# Substitutions in a nanobody against ribosome hibernation promoting factor

The target is ribosome hibernation promoting factor from Verrucomicrobiota.

Target sequence: MKQHDVIISGHNMELTEAIKNMVHEKAEKLFEHDDHIIRMRVELDYDTHNSSHQAEFIAKGQLEVRGNDHFASAATNDLYKSIDDMVSKLDRMLRRRSRMNKVKRKDTHPVDIPAEIPKAS

Starting nanobody, numbered sequentially along the chain: EVQLLESGGGEVQPGGSLRLSCAASGFTVSTGIMSWYRQAPGKQREWVSVILEDGSIMYAESVKGRFTISRDNAKNTLYLQMSSLRAEDTAVYYCAKDVYTGDEFRSYWGQGTLVTVKP

In silico complex, binder last:
């Protein structure tokens, strides 16, 4: 079953069905990459009060993953680019996490190195 | 060396307030991703709130409107202001810093501070 738990909210903007569908499409790539993802939260915001006086679309993402959560944000003048950039950051973080988990497991116990060393405590 | 030290936990009545502090050393709280987690007895650790490098903030749904994350760069400290506390908020609260560099991901954690909300 491929029902993925993606929660989308908006601030200062309307969440159209087109926006929701696009977020779900982008999120699918993350869930395909890592089956340890429990839930994704996406918050979208239209900010007109930043110090540069330029309106921005902010996309914030939180991945709830067994082990560690991952967080990313992006802000541009284009909502779809902000969502795409945020998702790309999360995707890169997932790839690093997967690699580091494997390395950490191998790295920590000289006593557990295969049979080169007699049993000692 | 990166170190995080939580404080401010204690016993409080339902509806009460506490402010947790996370004093940082070995890095500046304005860099990277900093977060609060909590772990209730017998449960898995769960995310509470995050503040990102660009100042973006997110909260877990269960704490939205009741908790406020912030940082004070001059004191190099991360805060969690908790209000309208409930019995289900009882947990050990941890602050964390996530570092992504090159081909590495590493999380640094404090030792935790206990918050108890009496029934």
């Amino acid at each position: 079953m491929k029902q993925h738990d993606v929660i989308i909210s908006g601030h200062n903007m309307e969440l159209t069905e087109a926006i929701k569908n696009m977020v779900h499409e982008k999120a699918e790539k993350l869930f395909e990459h890592d089956d340890h993802i429990i839930r994704m939260r996406v918050e979208l915001d239209y900010d007109t009060h930043n110090s540069s006086h330029q309106a921005e679309f902010i996309a914030k993402g939180q991945l709830e993953v067994r082990g560690n959560d991952h967080f990313a944000s992006a802000a541009t003048n284009d909502l779809y680019k902000s969502i795409d950039d945020m998702v790309s950051k999360l995707d890169r973080m997932l790839r690093r996490r997967s690699r580091m988990n494997k390395v950490k497991r191998k790295d920590t116990h000289p006593v557990d190195i295969p049979a080169e060393i007699p049993k000692a405590s | 060396e990166v170190q995080l030290l939580e404080s401010g936990g204690g016993e409080v009545q339902p509806g009460g307030s506490l402010r947790l502090s996370c004093a940082a050393s070995g890095f500046t709280v304005s860099t990277g991703i900093m977060s609060w987690y909590r772990q209730a007895p017998g449960k898995q650790r769960e995310w509470v709130s995050v503040i990102l490098e660009d100042g973006s903030i997110m909260y877990a749904e269960s704490v939205k409107g009741r908790f406020t994350i912030s940082r004070d760069n001059a004191k190099n400290t991360l805060y969690l202001q908790m209000s309208s506390l409930r019995a289900e908020d009882t947990a050990v609260y941890y602050c964390a810093k996530d570092v992504y560099t090159g081909d590495e991901f590493r999380s640094y954690w404090g030792q935790g501070t206990l918050v108890t909300v009496k029934p």

All structures and binding outcomes here are computed predictions, not measurements.

## Variant 1: V to W at position 50

Modelled against the target, V to W at position 50 brings a large loss in affinity. In the starting binder, V50 of CDR2 rests against target F71; with tryptophan, no reliable complex emerges. The bulky indole probably cannot fit where valine meets the ring. The starting design remains the running best.

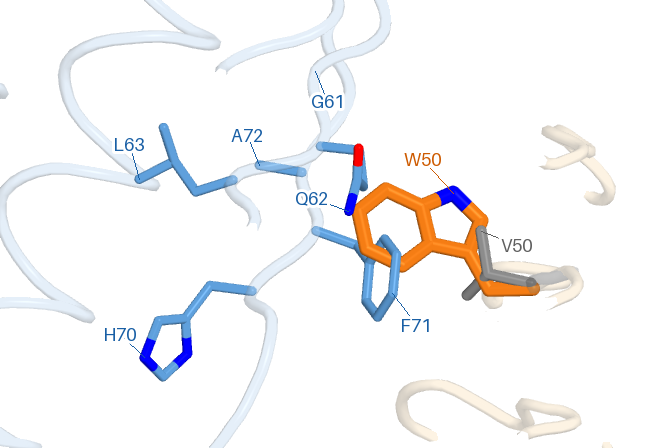
V to W at position 50, overlaid on the earlier pose, with the old side chain gray, the new one orange and target residues, including Q62 and F71, blue. The close-ups each come from a single predicted structure, whose polar contacts are dashed; some don't hold up in repeat predictions, and the text doesn't count them.

## Variant 2: I to T at position 57

Calculations indicate that I to T at position 57 disfavors complex formation. This CDR2 residue hydrogen-bonds to target K60 through its backbone, and threonine keeps that bond. The binder's pose shifts, but the contacts do not explain the loss.

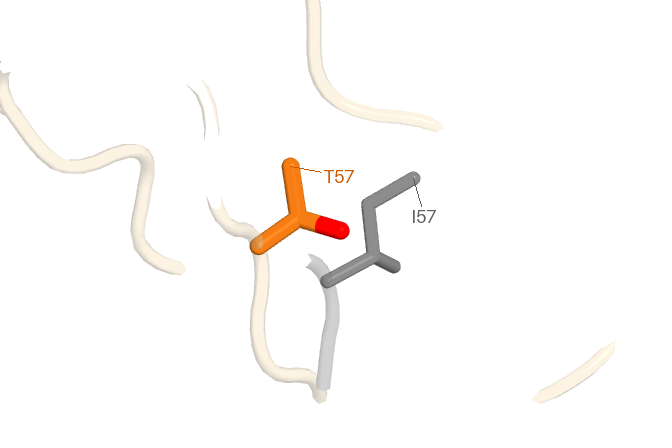
I to T at position 57, with no target residue near enough to draw.

## Variant 3: G to L at position 102

Introduced into the binder, G to L at position 102 compromises predicted affinity. The backbone of this CDR3 glycine hydrogen-bonds to target R96, whereas leucine only grazes target R96 and M100. In the shifted pose, binder T101 takes over the bond, but binder D103 loses its salt bridge to target R99 and binder Y100 its packing against R96. Glycine may permit a loop shape that leucine disturbs.

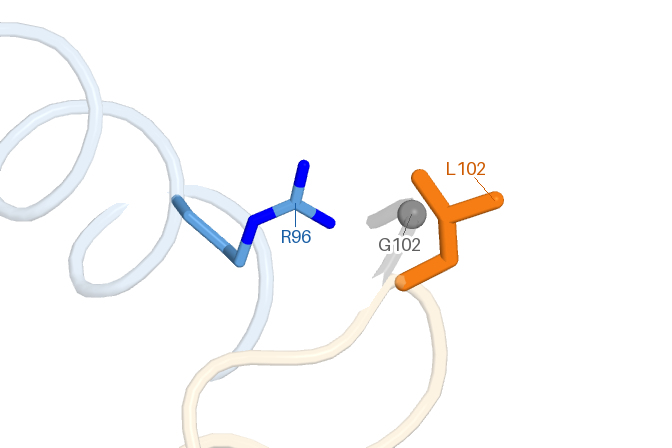
G to L at position 102, beside target R96.

## Variant 4: V to L at position 50, L to I at position 52

With V to L at position 50 and L to I at position 52, the binder is predicted to bind far more weakly than the running best. Both original CDR2 residues contact target F71, and L52 also meets target A72. The variant has no dependable pose. Crowding at position 50 would agree with the tryptophan result, although the two substitutions are not separated here.

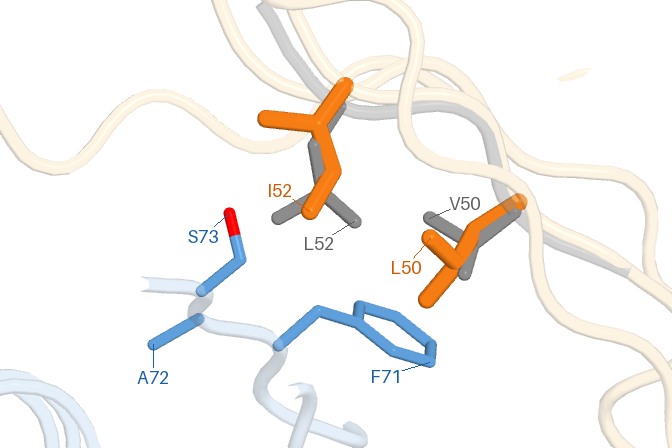
V to L at position 50 and L to I at position 52, overlaid on the earlier pose beside target F71, A72 and S73.

## Variant 5: F to Y at position 105

With F to Y at position 105, predicted recognition of the target is better. In CDR3, phenylalanine lies against target N68 and H70. Tyrosine keeps the H70 contact, hydrogen-bonds to N68 and reaches target R96 and M100, although binder I33 loses contact with target F71. The likely advantage is a hydroxyl that suits the asparagine amide while the ring continues to pack. This variant becomes the running best.

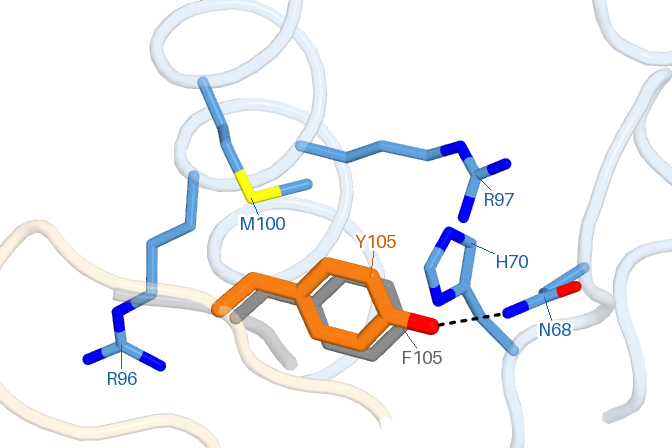
F to Y at position 105, among target N68, H70, R96, R97 and M100.

## Variant 6: E to Y at position 104, S to E at position 107

E to Y at position 104 with S to E at position 107 yields a loss in computed affinity. In CDR3, either residue at 104 only brushes target R96. Glutamate at 107 keeps serine's hydrogen bond to target N68 and adds packing there. These contacts leave the loss unexplained, and neither substitution is kept.

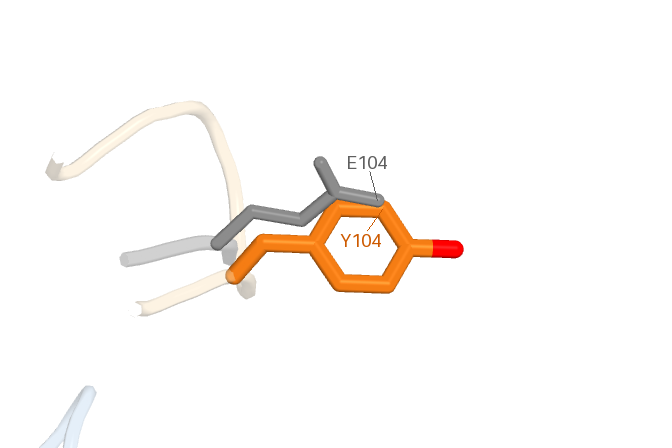
E to Y at position 104, with no target residue close enough to show.

## Variant 7: Y to F at position 100

The calculations indicate that Y to F at position 100 makes complex formation less favorable. This CDR3 tyrosine hydrogen-bonds to target H70 and nestles against H70, M93 and R96. Phenylalanine instead meets target K89, R92 and M93 in a shifted pose. Binder E53 gains a salt bridge to target K89, but binder D54 and S56 lose their hydrogen bonds to target S73. The hydroxyl appears to help hold the binder in register, and Y100 stays.

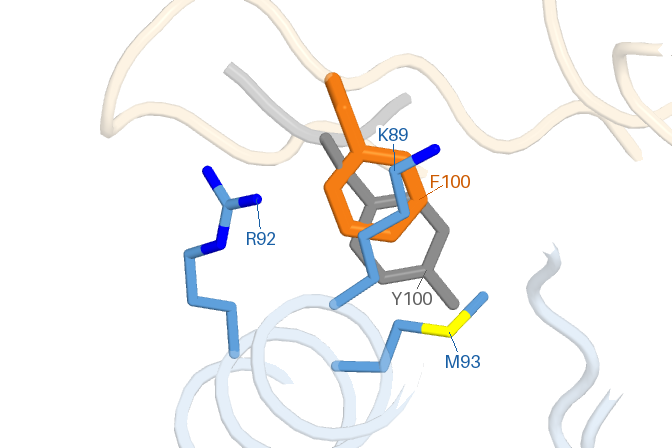
Y to F at position 100, with the old binder overlaid on the new pose beside target K89, R92 and M93.

## Variant 8: L to I at position 52, D to F at position 98

Introduced together, L to I at position 52 and D to F at position 98 improve predicted affinity. Isoleucine retains leucine's contacts with target F71 and A72 and adds S73. In CDR3, aspartate hardly reaches target N68 and D69, whereas phenylalanine lies against F71. The pose shifts, and binder S107 loses its hydrogen bond to N68.

Added packing may help, as may removing a negative charge near target D69, but neither substitution can be credited alone. Both enter the running best.

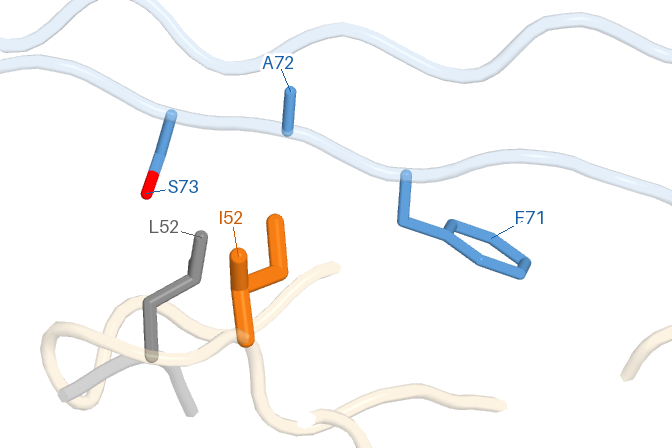
L to I at position 52, beside target F71, A72 and S73.

## Variant 9: S to G at position 35, I to R at position 52

With S to G at position 35 and I to R at position 52, the binder is expected to bind much more weakly than the running best. Beforehand, S35 of CDR1 skims target F71 and binder I52 covers target F71, A72 and S73; afterwards, no credible pose is found. A long, charged arginine plausibly suits this patch poorly, though glycine could also loosen the binder's fold.

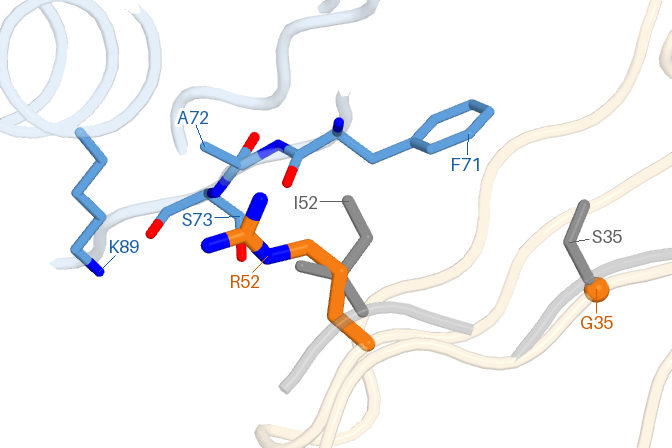
S to G at position 35 and I to R at position 52, overlaid on the earlier pose near target F71, A72, S73 and K89.

## Variant 10: M to G at position 58

M to G at position 58, modelled against the target, produces a large loss in affinity. This CDR2 methionine stretches across target strand residues E43, K60, G61 and Q62. Glycine has no side chain to cover that surface, and the variant cannot be placed with confidence. Methionine therefore appears to be an anchor.

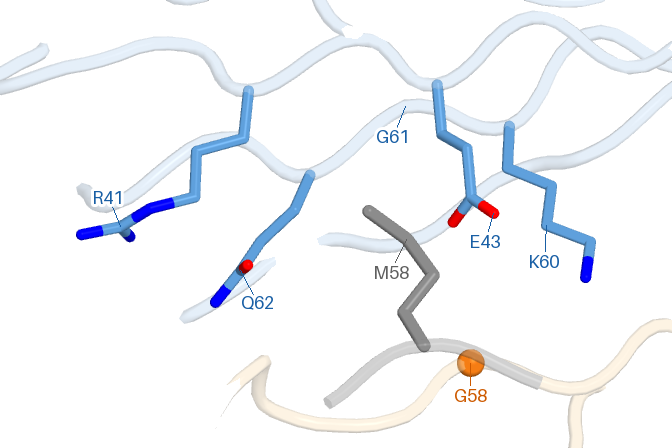
M to G at position 58, with target R41, E43, K60, G61 and Q62.

## Variant 11: M to Q at position 58, D to E at position 103

Calculations indicate that M to Q at position 58 with D to E at position 103 strongly disfavors complex formation. The pose shifts, and glutamine retains only target K60 among methionine's partners. In CDR3, either acid at 103 forms a salt bridge with target R99. The contacts suggest that a polar amide replaces methionine's nonpolar thioether poorly, although a cost at 103 cannot be excluded.

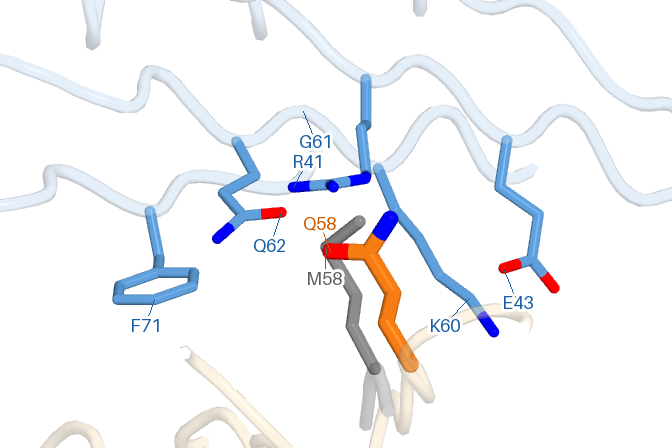
M to Q at position 58, with target residues including E43, K60, G61 and Q62.

## Variant 12: I to Y at position 33

Placed in the binder, I to Y at position 33 severely compromises predicted affinity. In the current running best, this CDR1 isoleucine touches target F71. Tyrosine does too, but binder Y100 stops packing against target H70. The larger ring may disturb the neighboring CDR3 interface even while keeping its own contact.

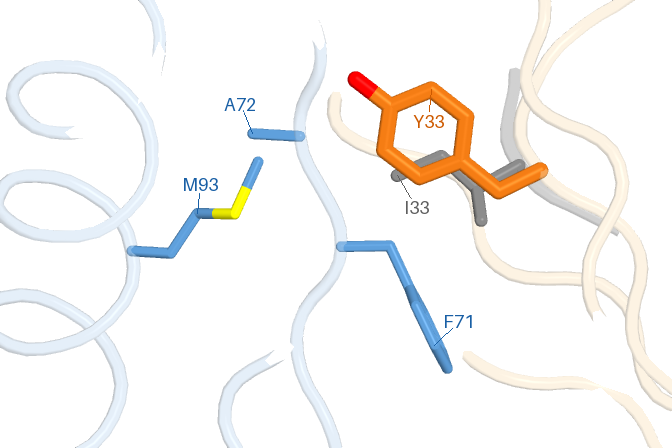
I to Y at position 33, near target F71, A72 and M93.

## Variant 13: I to Y at position 33, M to D at position 58

With I to Y at position 33 and M to D at position 58, predicted binding is far weaker than in the running best. The original residues contact target F71 and the surface around target K60, respectively; the variant has no trustworthy pose. Tyrosine is already costly alone, and a short, negative aspartate near target E43 may add to the problem.

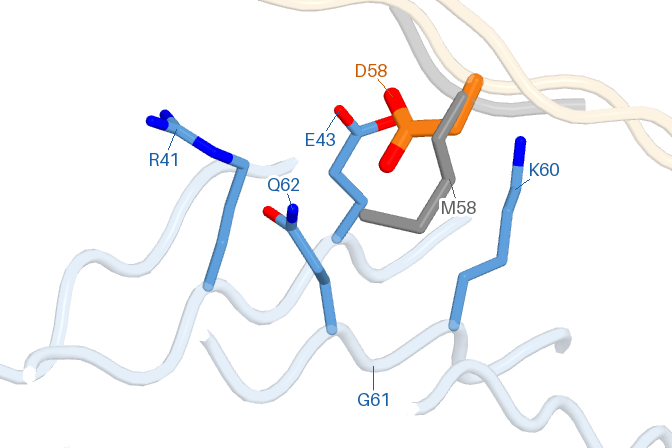
M to D at position 58, overlaid on the earlier pose near target R41, E43, K60, G61 and Q62.

## Variant 14: I to G at position 33, I to T at position 57

In the variant with I to G at position 33 and I to T at position 57, predicted recognition is poorer. Glycine gives up the contact with target F71, while threonine preserves the backbone bond to target K60. As the pose shifts, binder Y100 releases target H70 and binder K64 loses its salt bridge to target E43. The threonine substitution is unfavorable alone in an earlier background, so glycine's share is uncertain.

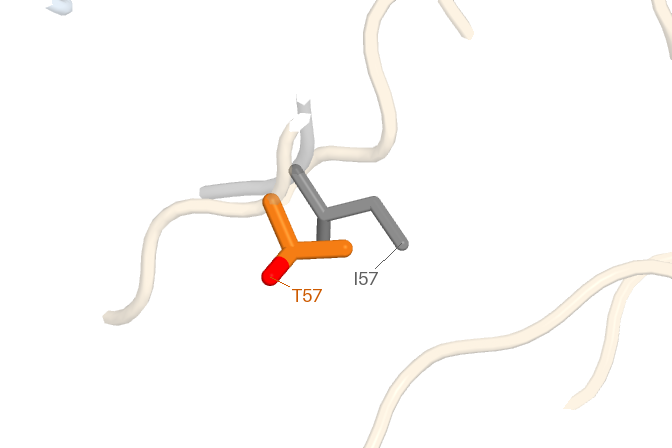
I to T at position 57, with no target residue within drawing range.

## Variant 15: I to T at position 33, F to N at position 98

I to T at position 33 with F to N at position 98 gives a gain in computed affinity. Threonine, branched like isoleucine but smaller, maintains contact with target F71. Asparagine trades phenylalanine's packing against F71 for a hydrogen bond to the backbone of target D69. The pose shifts, bringing binder E104 against target R99 and binder Y105 against target R96 and R97.

A neutral amide can bond to a strand backbone without repelling the nearby acid, and the smaller residues may let CDR3 settle closer. Their separate contributions are unknown, and both join the running best.

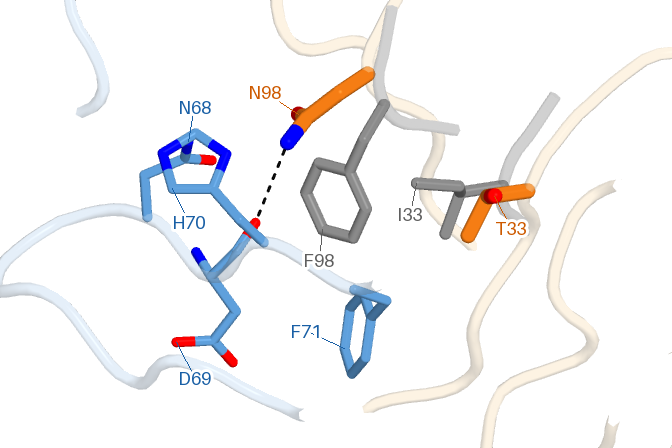
I to T at position 33 and F to N at position 98, with the old binder overlaid on the new pose beside target N68, D69, H70 and F71.

## Variant 16: Y to F at position 100, G to L at position 102

The calculations indicate that Y to F at position 100 with G to L at position 102 disfavors the complex. Phenylalanine still touches target H70 and M93 and makes a backbone hydrogen bond to target R96, but tyrosine's bond to H70 is gone. Leucine replaces glycine's bond to R96 with glancing contacts. In the shifted pose, binder D103 also loses its backbone pairing with target R97. The result agrees with both single substitutions, and neither is kept.

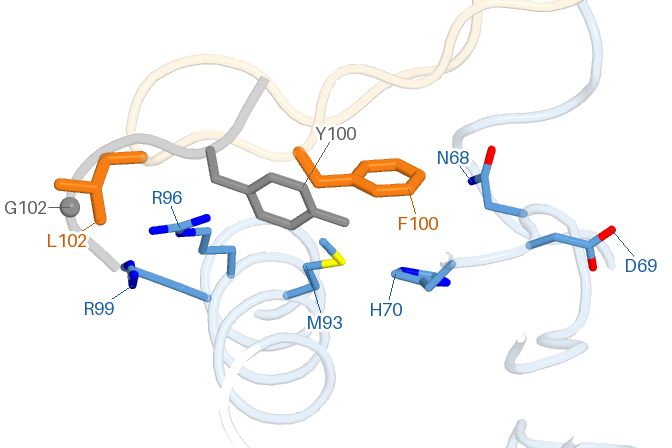
Y to F at position 100 and G to L at position 102, with target residues including H70, M93, R96 and R99.

## The final design

Variant 15 is the overall best, with predicted binding far better than that of the starting nanobody. It carries I to T at position 33, L to I at position 52, D to N at position 98 (by way of F) and F to Y at position 105.

Final sequence: EVQLLESGGGEVQPGGSLRLSCAASGFTVSTGTMSWYRQAPGKQREWVSVIIEDGSIMYAESVKGRFTISRDNAKNTLYLQMSSLRAEDTAVYYCAKNVYTGDEYRSYWGQGTLVTVKP

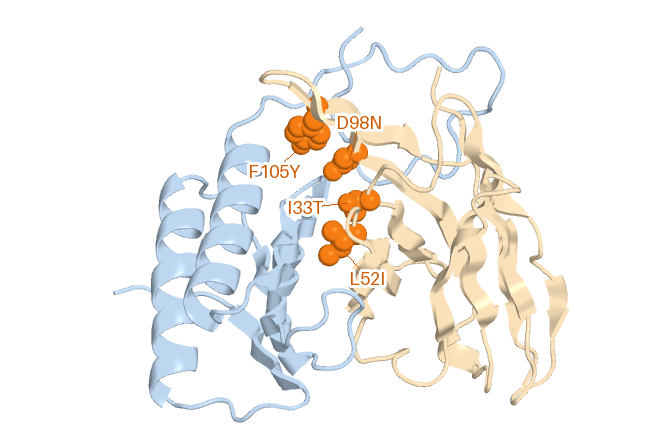
The final complex, with the target pale blue, the binder pale orange and side chains that differ from the start as orange spheres.

## What this target wants from a binder

The predictions favor compact side chains around target F71: binder T33, S35, V50 and I52, alongside framework W47. Large aromatics at 33 or 50 are strongly disfavored. Leucine at 50 and arginine at 52 are suspect, though seen only in paired substitutions.

Across target K60, G61 and Q62, the predictions favor the long, nonpolar methionine at binder position 58. Every variant with glycine, glutamine or aspartate there fares much worse. At neighboring position 57, isoleucine is preferred to threonine for reasons the contacts do not reveal.

In CDR3, the predictions favor rings that also hydrogen-bond, with binder Y100 engaging target H70 and binder Y105 engaging target N68; phenylalanine does less well at both. The best design also has a neutral amide at 98 bonding to the backbone of target D69. Glycine is preferred to leucine at 102, where the binder's backbone meets target R96, and acidic residues at 103 and 104 complement target R97 and R99.